Antibody edits against an Ilumatobacter fluminis enzyme

The binder, an antibody Fv, covered two helices and the neighboring loops of a catechol 2,3-dioxygenase-like lactoylglutathione lyase family enzyme from Ilumatobacter fluminis. This surface mixed charged side chains with small residues and exposed backbone.

Target: MYLHCSDLGEVRRCYTDVVGLSEIFVSIEDGVVGYRVGDLQITIEERSDVEPAASGWAKQLGWDGGTATAPSWGIELDAASFVRAVDAATAAGMPCHRAEPQWVGYWSFPVRDPMGNTVELSTTDRNAWSADTE

Starting design: VH: EVQLVQSGAEVKKPGESLRISCKGSGYASNPSLIEWVRQMPGKGLEWMGDITSGSDYITYSPSFQGHVTISADKSISTAYLQWSSLKASDTAMYYCARLVARRGHIFYYWGQGTLVTVSS VL: DIVMTQTPLSLPVTPGEPASISCKSSQSLVEDDGDVVLVTWYLQKPGQSPQLLIYWDSRRASGVPDRFSGSGSGTDFTLKISRVEAEDVGVYYCQNYSGFQRTFGQGTKLEIK

Backbone model:
């Protein structure tokens, strides 16, 4: 998968620092970074002609969701990585659809990346997040 | 308990360089932000910029970009704010602050402040 | 850049009376009405570092009395104190925490009159 962005630094803050993906390659000079999510490689290149991302959330059908006008994808994490990524997104002030993860047959925490895409952080471990007692 | 301990007060002349520090301890969430905030005498809080704990990515306020340098040394849990050439208008109190999250709960820690006085 | 505008800048209050502080952003801090509102409120007591009062979705920080409450949406945010006490004296700041900008409002000085 090959995507464009307007600021490589913002992308790296999101995917490397917040989500916790490993940078399989990075070139600041060429304005490109690569990540591996399972068997998928995601390459993101900085370009001067990139327009602001579309608005609105891409949501999953049947739990509050609908079809968005922009691409969306999920990143499934193990329990410990999921909790860390949720806390990192919170600490970084990333746009979040909900204040806390929601159980929808798995834990779901949608965030918005710097390109405006909906990124669903997820884990299937029922015990990863404490029941909301608020 | 997490504490942010800043370096001591500084008295400098215009044109001199200065680096002040902010050392963290205690509660460690592995994603956090370290912010620098200026407060000029009798004035409000001004966000200067921040650095994320996982990378060298730094965000500057447009008002401070090019005027200060933010950096960190992760091996000693210390963030820095640096001027290459101080001006009298840099006279202010400087705070560091650290926001951490733990299962959606926010903890926000502030240093005690570093008074920087720049006078001829 | 997002500008946070506080009103009033000075707020004299009789002890036991309510107080309200407004903070307005130069642009919406949310895209959808279900999104989390990333505005924080601080109190800086005389001679002290700032301390967190209210954070995202108007939650109170640990140890903050329930006489403090926050509300707001879009561009308009409000901090309320149901009954002002002498210990509440100081300067109150809002801060935008959405995205990569962390801009503060100008501050509201709360005083006992």

All structures and outcomes here came from computation, and none was measured. Numbering runs sequentially along each chain, not by an antibody scheme. Binder residues are labeled heavy-chain or light-chain, and edits were carried forward only where stated.

1. Heavy-chain A101Y came with light-chain E31L and R59K. The alanine had touched target D87 and T90, while the glutamate and arginine formed salt bridges with target R112 and E100, respectively. In the computation, these edits were predicted to weaken binding greatly. No reliable pose emerged, so crowding by tyrosine and loss of charge pairing remained guesses.

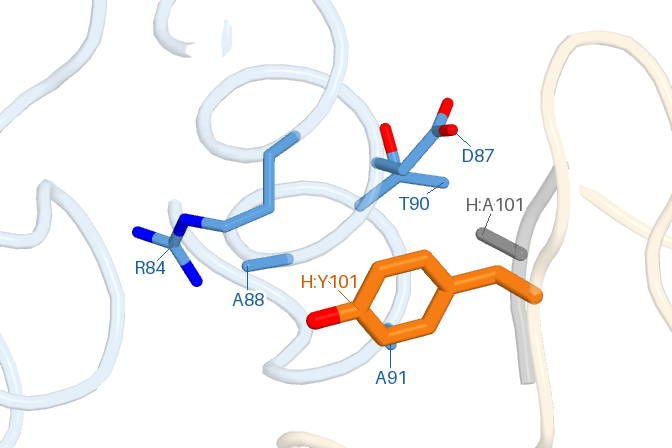
Heavy-chain A101Y near target D87 and T90, with the old side chain gray, the new one orange and target residues blue. The close-ups each come from a single predicted structure, whose polar contacts are dashed; the text goes by what most predictions agree on, which may be fewer bonds.

2. Heavy-chain G104W joined light-chain W56Q and R59Y, replacing residues that contacted target D87, T90 and E100, respectively. When these edits were modeled, the complex was about as stable as before. The new tryptophan lay against target E100 and W129, while both light-chain replacements only grazed the surface. Gains and losses may have canceled.

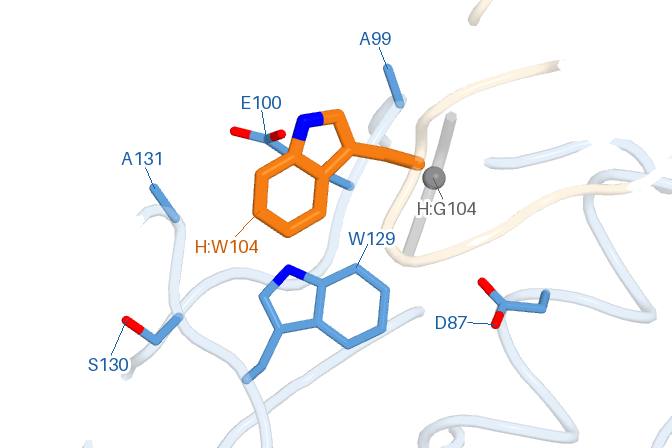
Heavy-chain G104W with target D87, E100 and W129.

3. Heavy-chain L33Y and light-chain L38Y replaced leucines resting on target A92 and G93. After these edits, the binder showed a predicted gain in affinity, and both were kept. The heavy-chain tyrosine spanned target R13, A91 and A92; the light-chain tyrosine met target P95 and hydrogen-bonded to the C96 backbone. The larger rings probably filled space the leucines had left open.

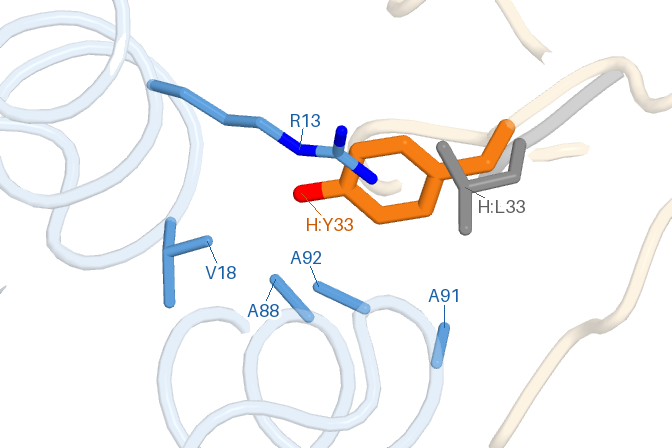
Heavy-chain L33Y with target R13, A91 and A92.

4. Heavy-chain Y57N accompanied light-chain Y55T and Y97Q. The heavy-chain tyrosine had contacted target D7, G9, E10 and R13; the others hydrogen-bonded to the target backbone at T90 and A91. With these edits, computed binding came out far weaker than for the best design so far. Asparagine bonded to the target G9 backbone, but both light-chain bonds vanished, probably because the replacements lacked tyrosine's reach.

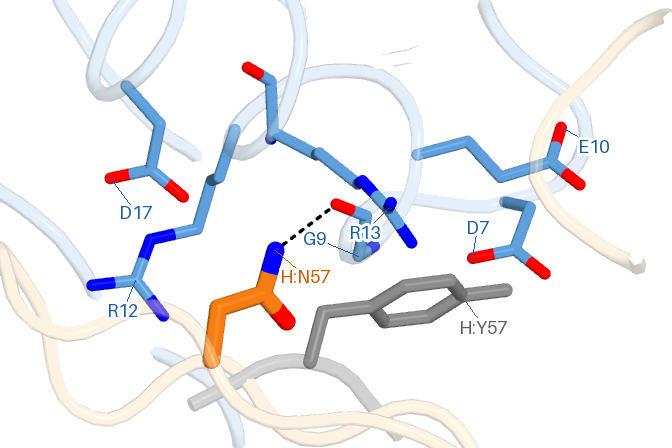
Heavy-chain Y57N with target D7, G9, E10 and R13.

5. Heavy-chain Y33R and light-chain E31Q replaced the ring on target R13, A91 and A92 and the glutamate contacting target W57 and R112. Following these edits, the target was predicted to be bound less well. Arginine bonded to the target A91 backbone but may have been repelled by target R13. Glutamine offered target R112 a hydrogen bond without the complementary charge.

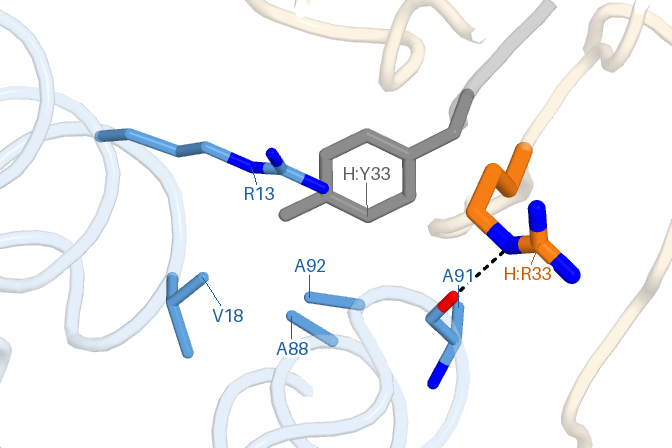
Heavy-chain Y33R with target R13 and A91.

6. Heavy-chain T52S and S55T changed residues hydrogen-bonded to target D17, the first also touching R13. The pair was predicted to strengthen binding and was kept. Both still bonded to target D17, and the new threonine also nestled against target R12, T16 and D17. Its methyl group plausibly added packing without sacrificing the hydroxyl.

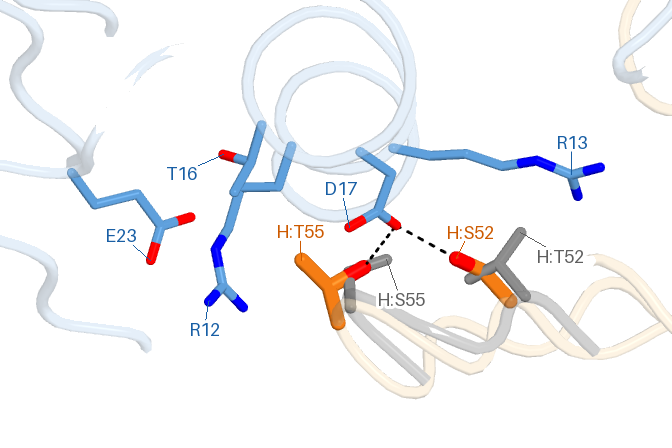
Heavy-chain S55T and T52S with target R12, T16 and D17.

7. Light-chain Y55E and Y97T replaced the tyrosines bonded to the target backbone at T90 and A91. When this pair was modeled, the complex was destabilized. Glutamate made no lasting contact, and threonine only brushed target G93. As in step 4, this suggested that at least one tyrosine mattered.

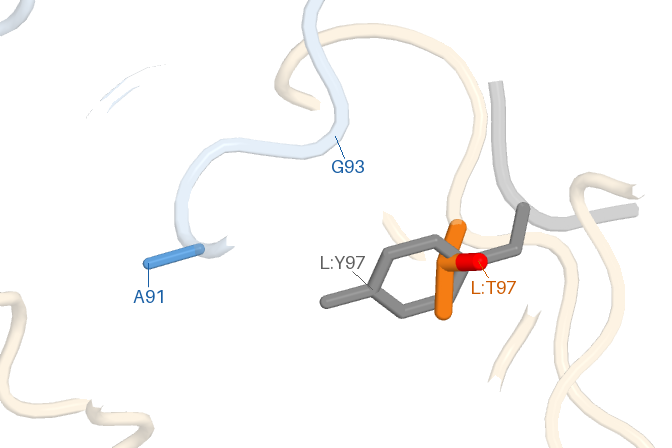
Light-chain Y97T with target A91 and G93.

8. Heavy-chain R103Y came with light-chain S98D. The arginine had lain against target V83 and W129 and hydrogen-bonded to D87 and A128; the serine grazed target G93. After these edits, the binder showed a large loss in predicted affinity. It could not be placed reliably on the target, leaving the cause unresolved.

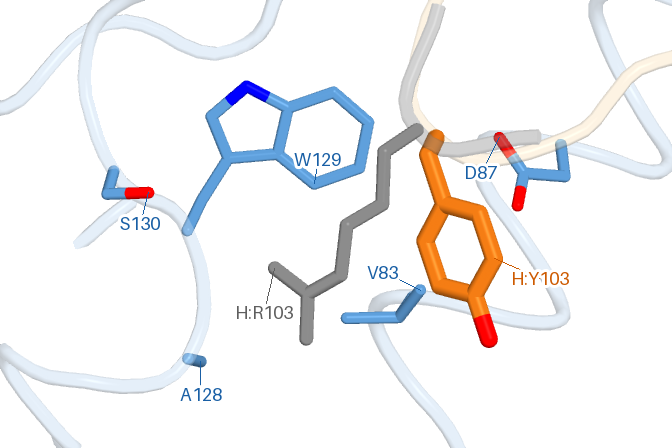
Heavy-chain R103Y, laid onto the earlier design's pose, with target V83, D87, A128 and W129.

9. Heavy-chain L99V and light-chain S98L replaced a leucine on target A91 and the serine near target G93. With these edits, computed binding came out stronger, and both were kept. Valine drew back from target A91, the new leucine reached target P95, and heavy-chain Y33 gained a hydrogen bond to target D17. Nonpolar contact with proline or a better seating of the heavy chain could have helped.

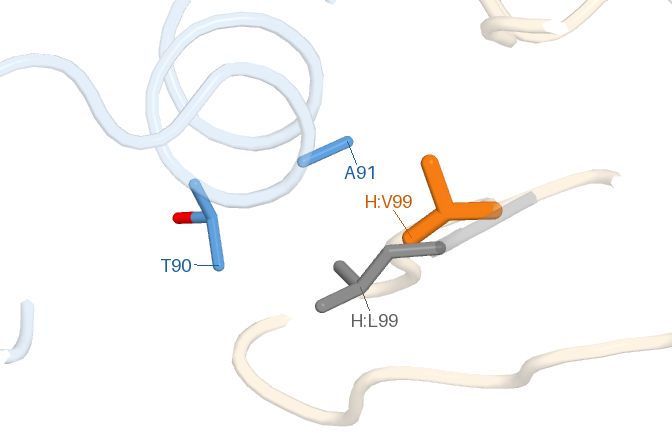
Heavy-chain L99V with target T90 and A91.

10. Heavy-chain R103N and I106A shortened the arginine spanning target V83, D87, A128 and W129 and an isoleucine on target T90. Following these edits, the target was predicted to be bound far less well. Neither replacement held a contact, probably for lack of reach, and a new salt bridge from heavy-chain R102 to target D87 apparently could not compensate.

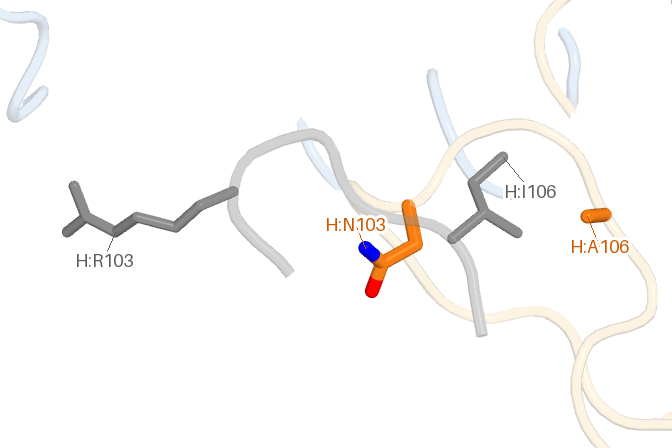
Heavy-chain R103N and I106A, with the old binder laid onto the new pose and no target residue near enough to draw.

11. Heavy-chain Y33F and R103V joined light-chain D33E. The tyrosine had hydrogen-bonded to target D17, the arginine to target D87 and A128, and the aspartate's backbone to target H97 and R98. These edits were predicted to weaken binding. Glutamate preserved the backbone bonds, but phenylalanine lost target D17 and A91, and valine lost target V83 and A128. Either heavy-chain edit could have been responsible.

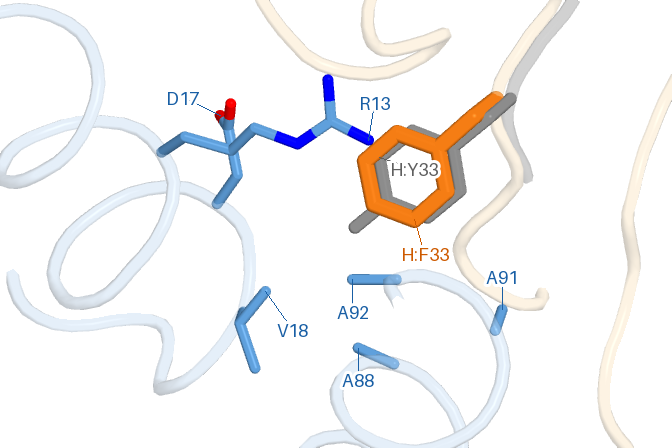
Heavy-chain Y33F with target R13, D17 and A92.

12. Heavy-chain Y33D and G54A accompanied light-chain G99N. The tyrosine had bridged both target helices, the heavy-chain glycine was unengaged, and the light-chain glycine bonded backbone to backbone with target G93. When these edits were modeled, the complex was destabilized. Aspartate paired with target R13, alanine met target D17, and asparagine touched target P95 as light-chain L98 lost it. The new contacts apparently did not repay the lost packing.

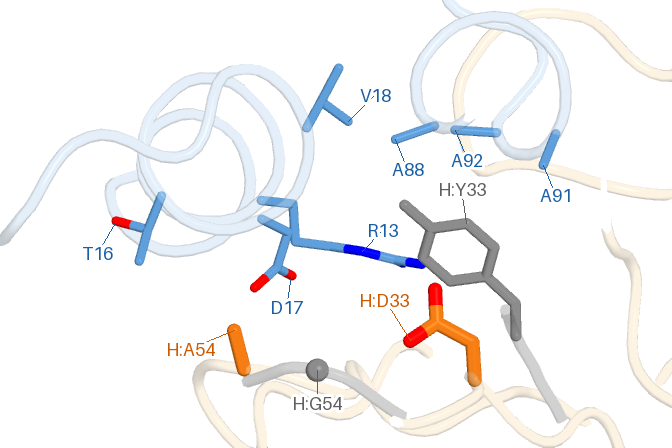
Heavy-chain Y33D and G54A with target R13, D17 and A91.

13. Heavy-chain Y57F came with light-chain V30Q and D35E. The tyrosine by now only skimmed target R13, the valine had no stable partner, and the aspartate contacted target H97, R98 and A99. After these edits, the binder showed a predicted gain in affinity, and all were kept. Phenylalanine settled on target R12, T16 and D17, glutamine stayed unengaged, and the longer glutamate added a salt bridge to target R98. The ring packing, the charge pair or both probably contributed.

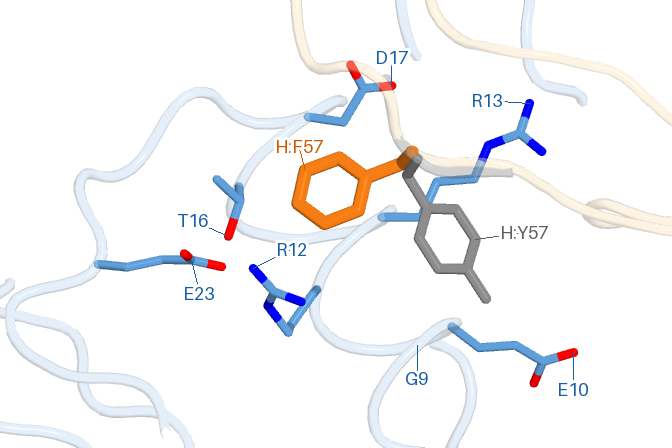
Heavy-chain Y57F with target R12, T16 and D17.

14. Heavy-chain G104M and I106L replaced a glycine grazing target D87 and W129 and the isoleucine on target T90. With these edits, computed binding came out about equal to that of the best design so far. Methionine reached target V86, F109 and W129, among others, and leucine touched target T90 and A91. The contacts did not explain why this extra packing brought no gain.

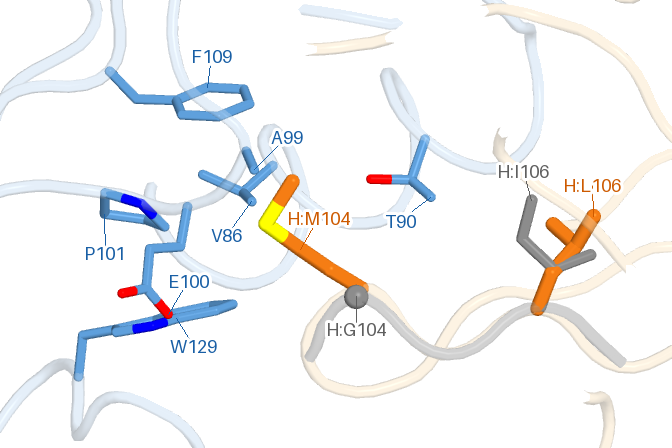
Heavy-chain G104M and I106L with target V86, T90, F109 and W129.

15. Heavy-chain Y33F and D50E joined light-chain W56G. The tyrosine had bonded to target D17, the aspartate paired with target R13, and the tryptophan covered target T90 and A99. Following these edits, the target was predicted to be bound less well. Glutamate kept the salt bridge, so the missing hydroxyl or the lost tryptophan packing seemed the likelier cause.

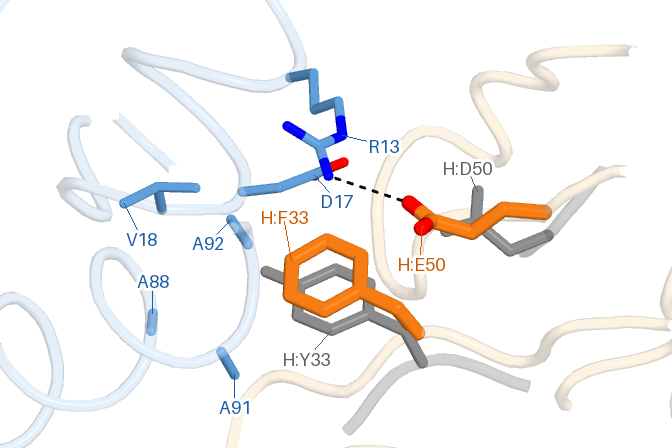
Heavy-chain Y33F and D50E with target R13 and D17.

16. Heavy-chain S52F and light-chain D32Y replaced residues hydrogen-bonded to target D17 and W57, respectively. The pair was predicted to weaken binding. The rings leaned on target D17 and G56 without those bonds, and heavy-chain Y33 also lost its bond to target D17. Covering a carboxylate while removing its polar partners was probably costly.

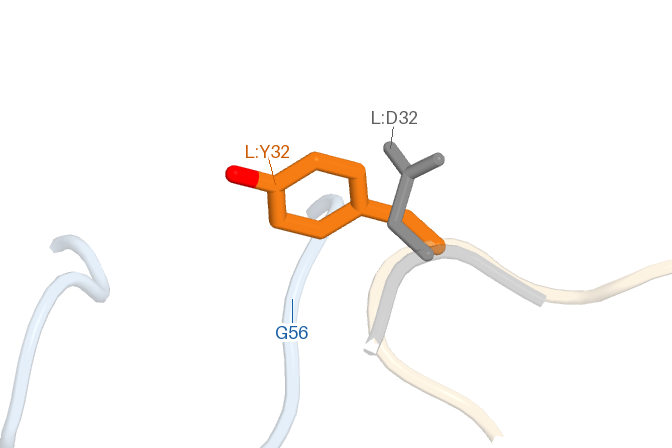
Light-chain D32Y with target G56.

17. Heavy-chain V100H and light-chain R102I replaced a valine brushing target A91 and an arginine bonded to the target A92 backbone. When this pair was modeled, the complex was greatly destabilized. Neither replacement engaged the target, and heavy-chain A101 left target D87 and T90. The lost bond or the bulkier histidine may have unseated that heavy-chain loop.

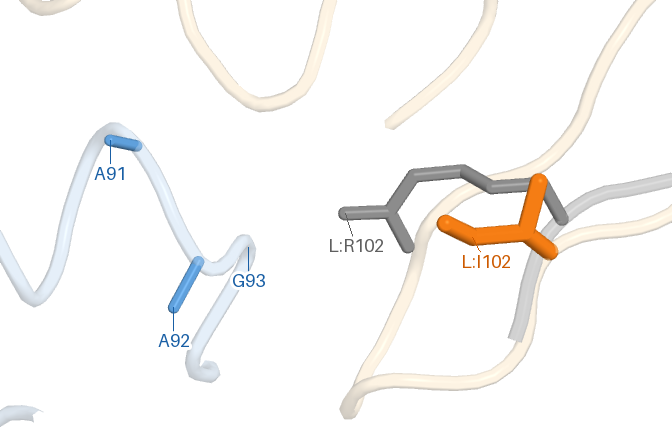
Light-chain R102I with target A91, A92 and G93.

The best design overall came from step 13 and was predicted to bind far better than the start, with a confidently modeled interface. It carried heavy-chain L33Y, T52S, S55T, Y57F and L99V, and light-chain V30Q, D35E, L38Y and S98L.

Final design: VH: EVQLVQSGAEVKKPGESLRISCKGSGYASNPSYIEWVRQMPGKGLEWMGDISSGTDFITYSPSFQGHVTISADKSISTAYLQWSSLKASDTAMYYCARVVARRGHIFYYWGQGTLVTVSS VL: DIVMTQTPLSLPVTPGEPASISCKSSQSLQEDDGEVVYVTWYLQKPGQSPQLLIYWDSRRASGVPDRFSGSGSGTDFTLKISRVEAEDVGVYYCQNYLGFQRTFGQGTKLEIK

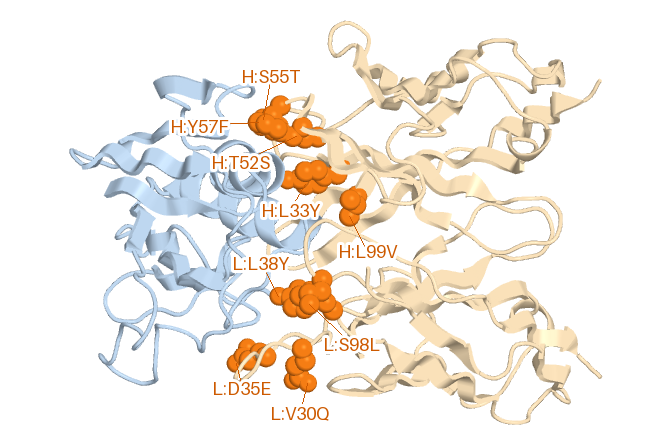
The final complex, with the target pale blue, the binder pale orange and side chains that differ from the start as orange spheres.

Because edits always came in groups, single-position preferences remained inferences. Around target R13 and D17, the predictions favored tyrosine at heavy-chain 33, an acid at heavy-chain 50, small hydroxyl side chains at heavy-chain 52 and 55, and phenylalanine at heavy-chain 57.

Along target T90 to C96, they favored long side chains able to bond to exposed backbone, namely light-chain Y38, Y97 and R102, with nonpolar light-chain L98 against target P95. Light-chain glutamates at 31 and 35 suited target R112 and R98, and heavy-chain R103 supplied the reach to target A128 and W129.

Added bulk at heavy-chain 104 came with no net gain. The predictions disfavored designs that replaced heavy-chain Y33 or R103, shortened the backbone-binding side chains, neutralized light-chain E31 or stripped target D17 of its hydrogen-bond partners.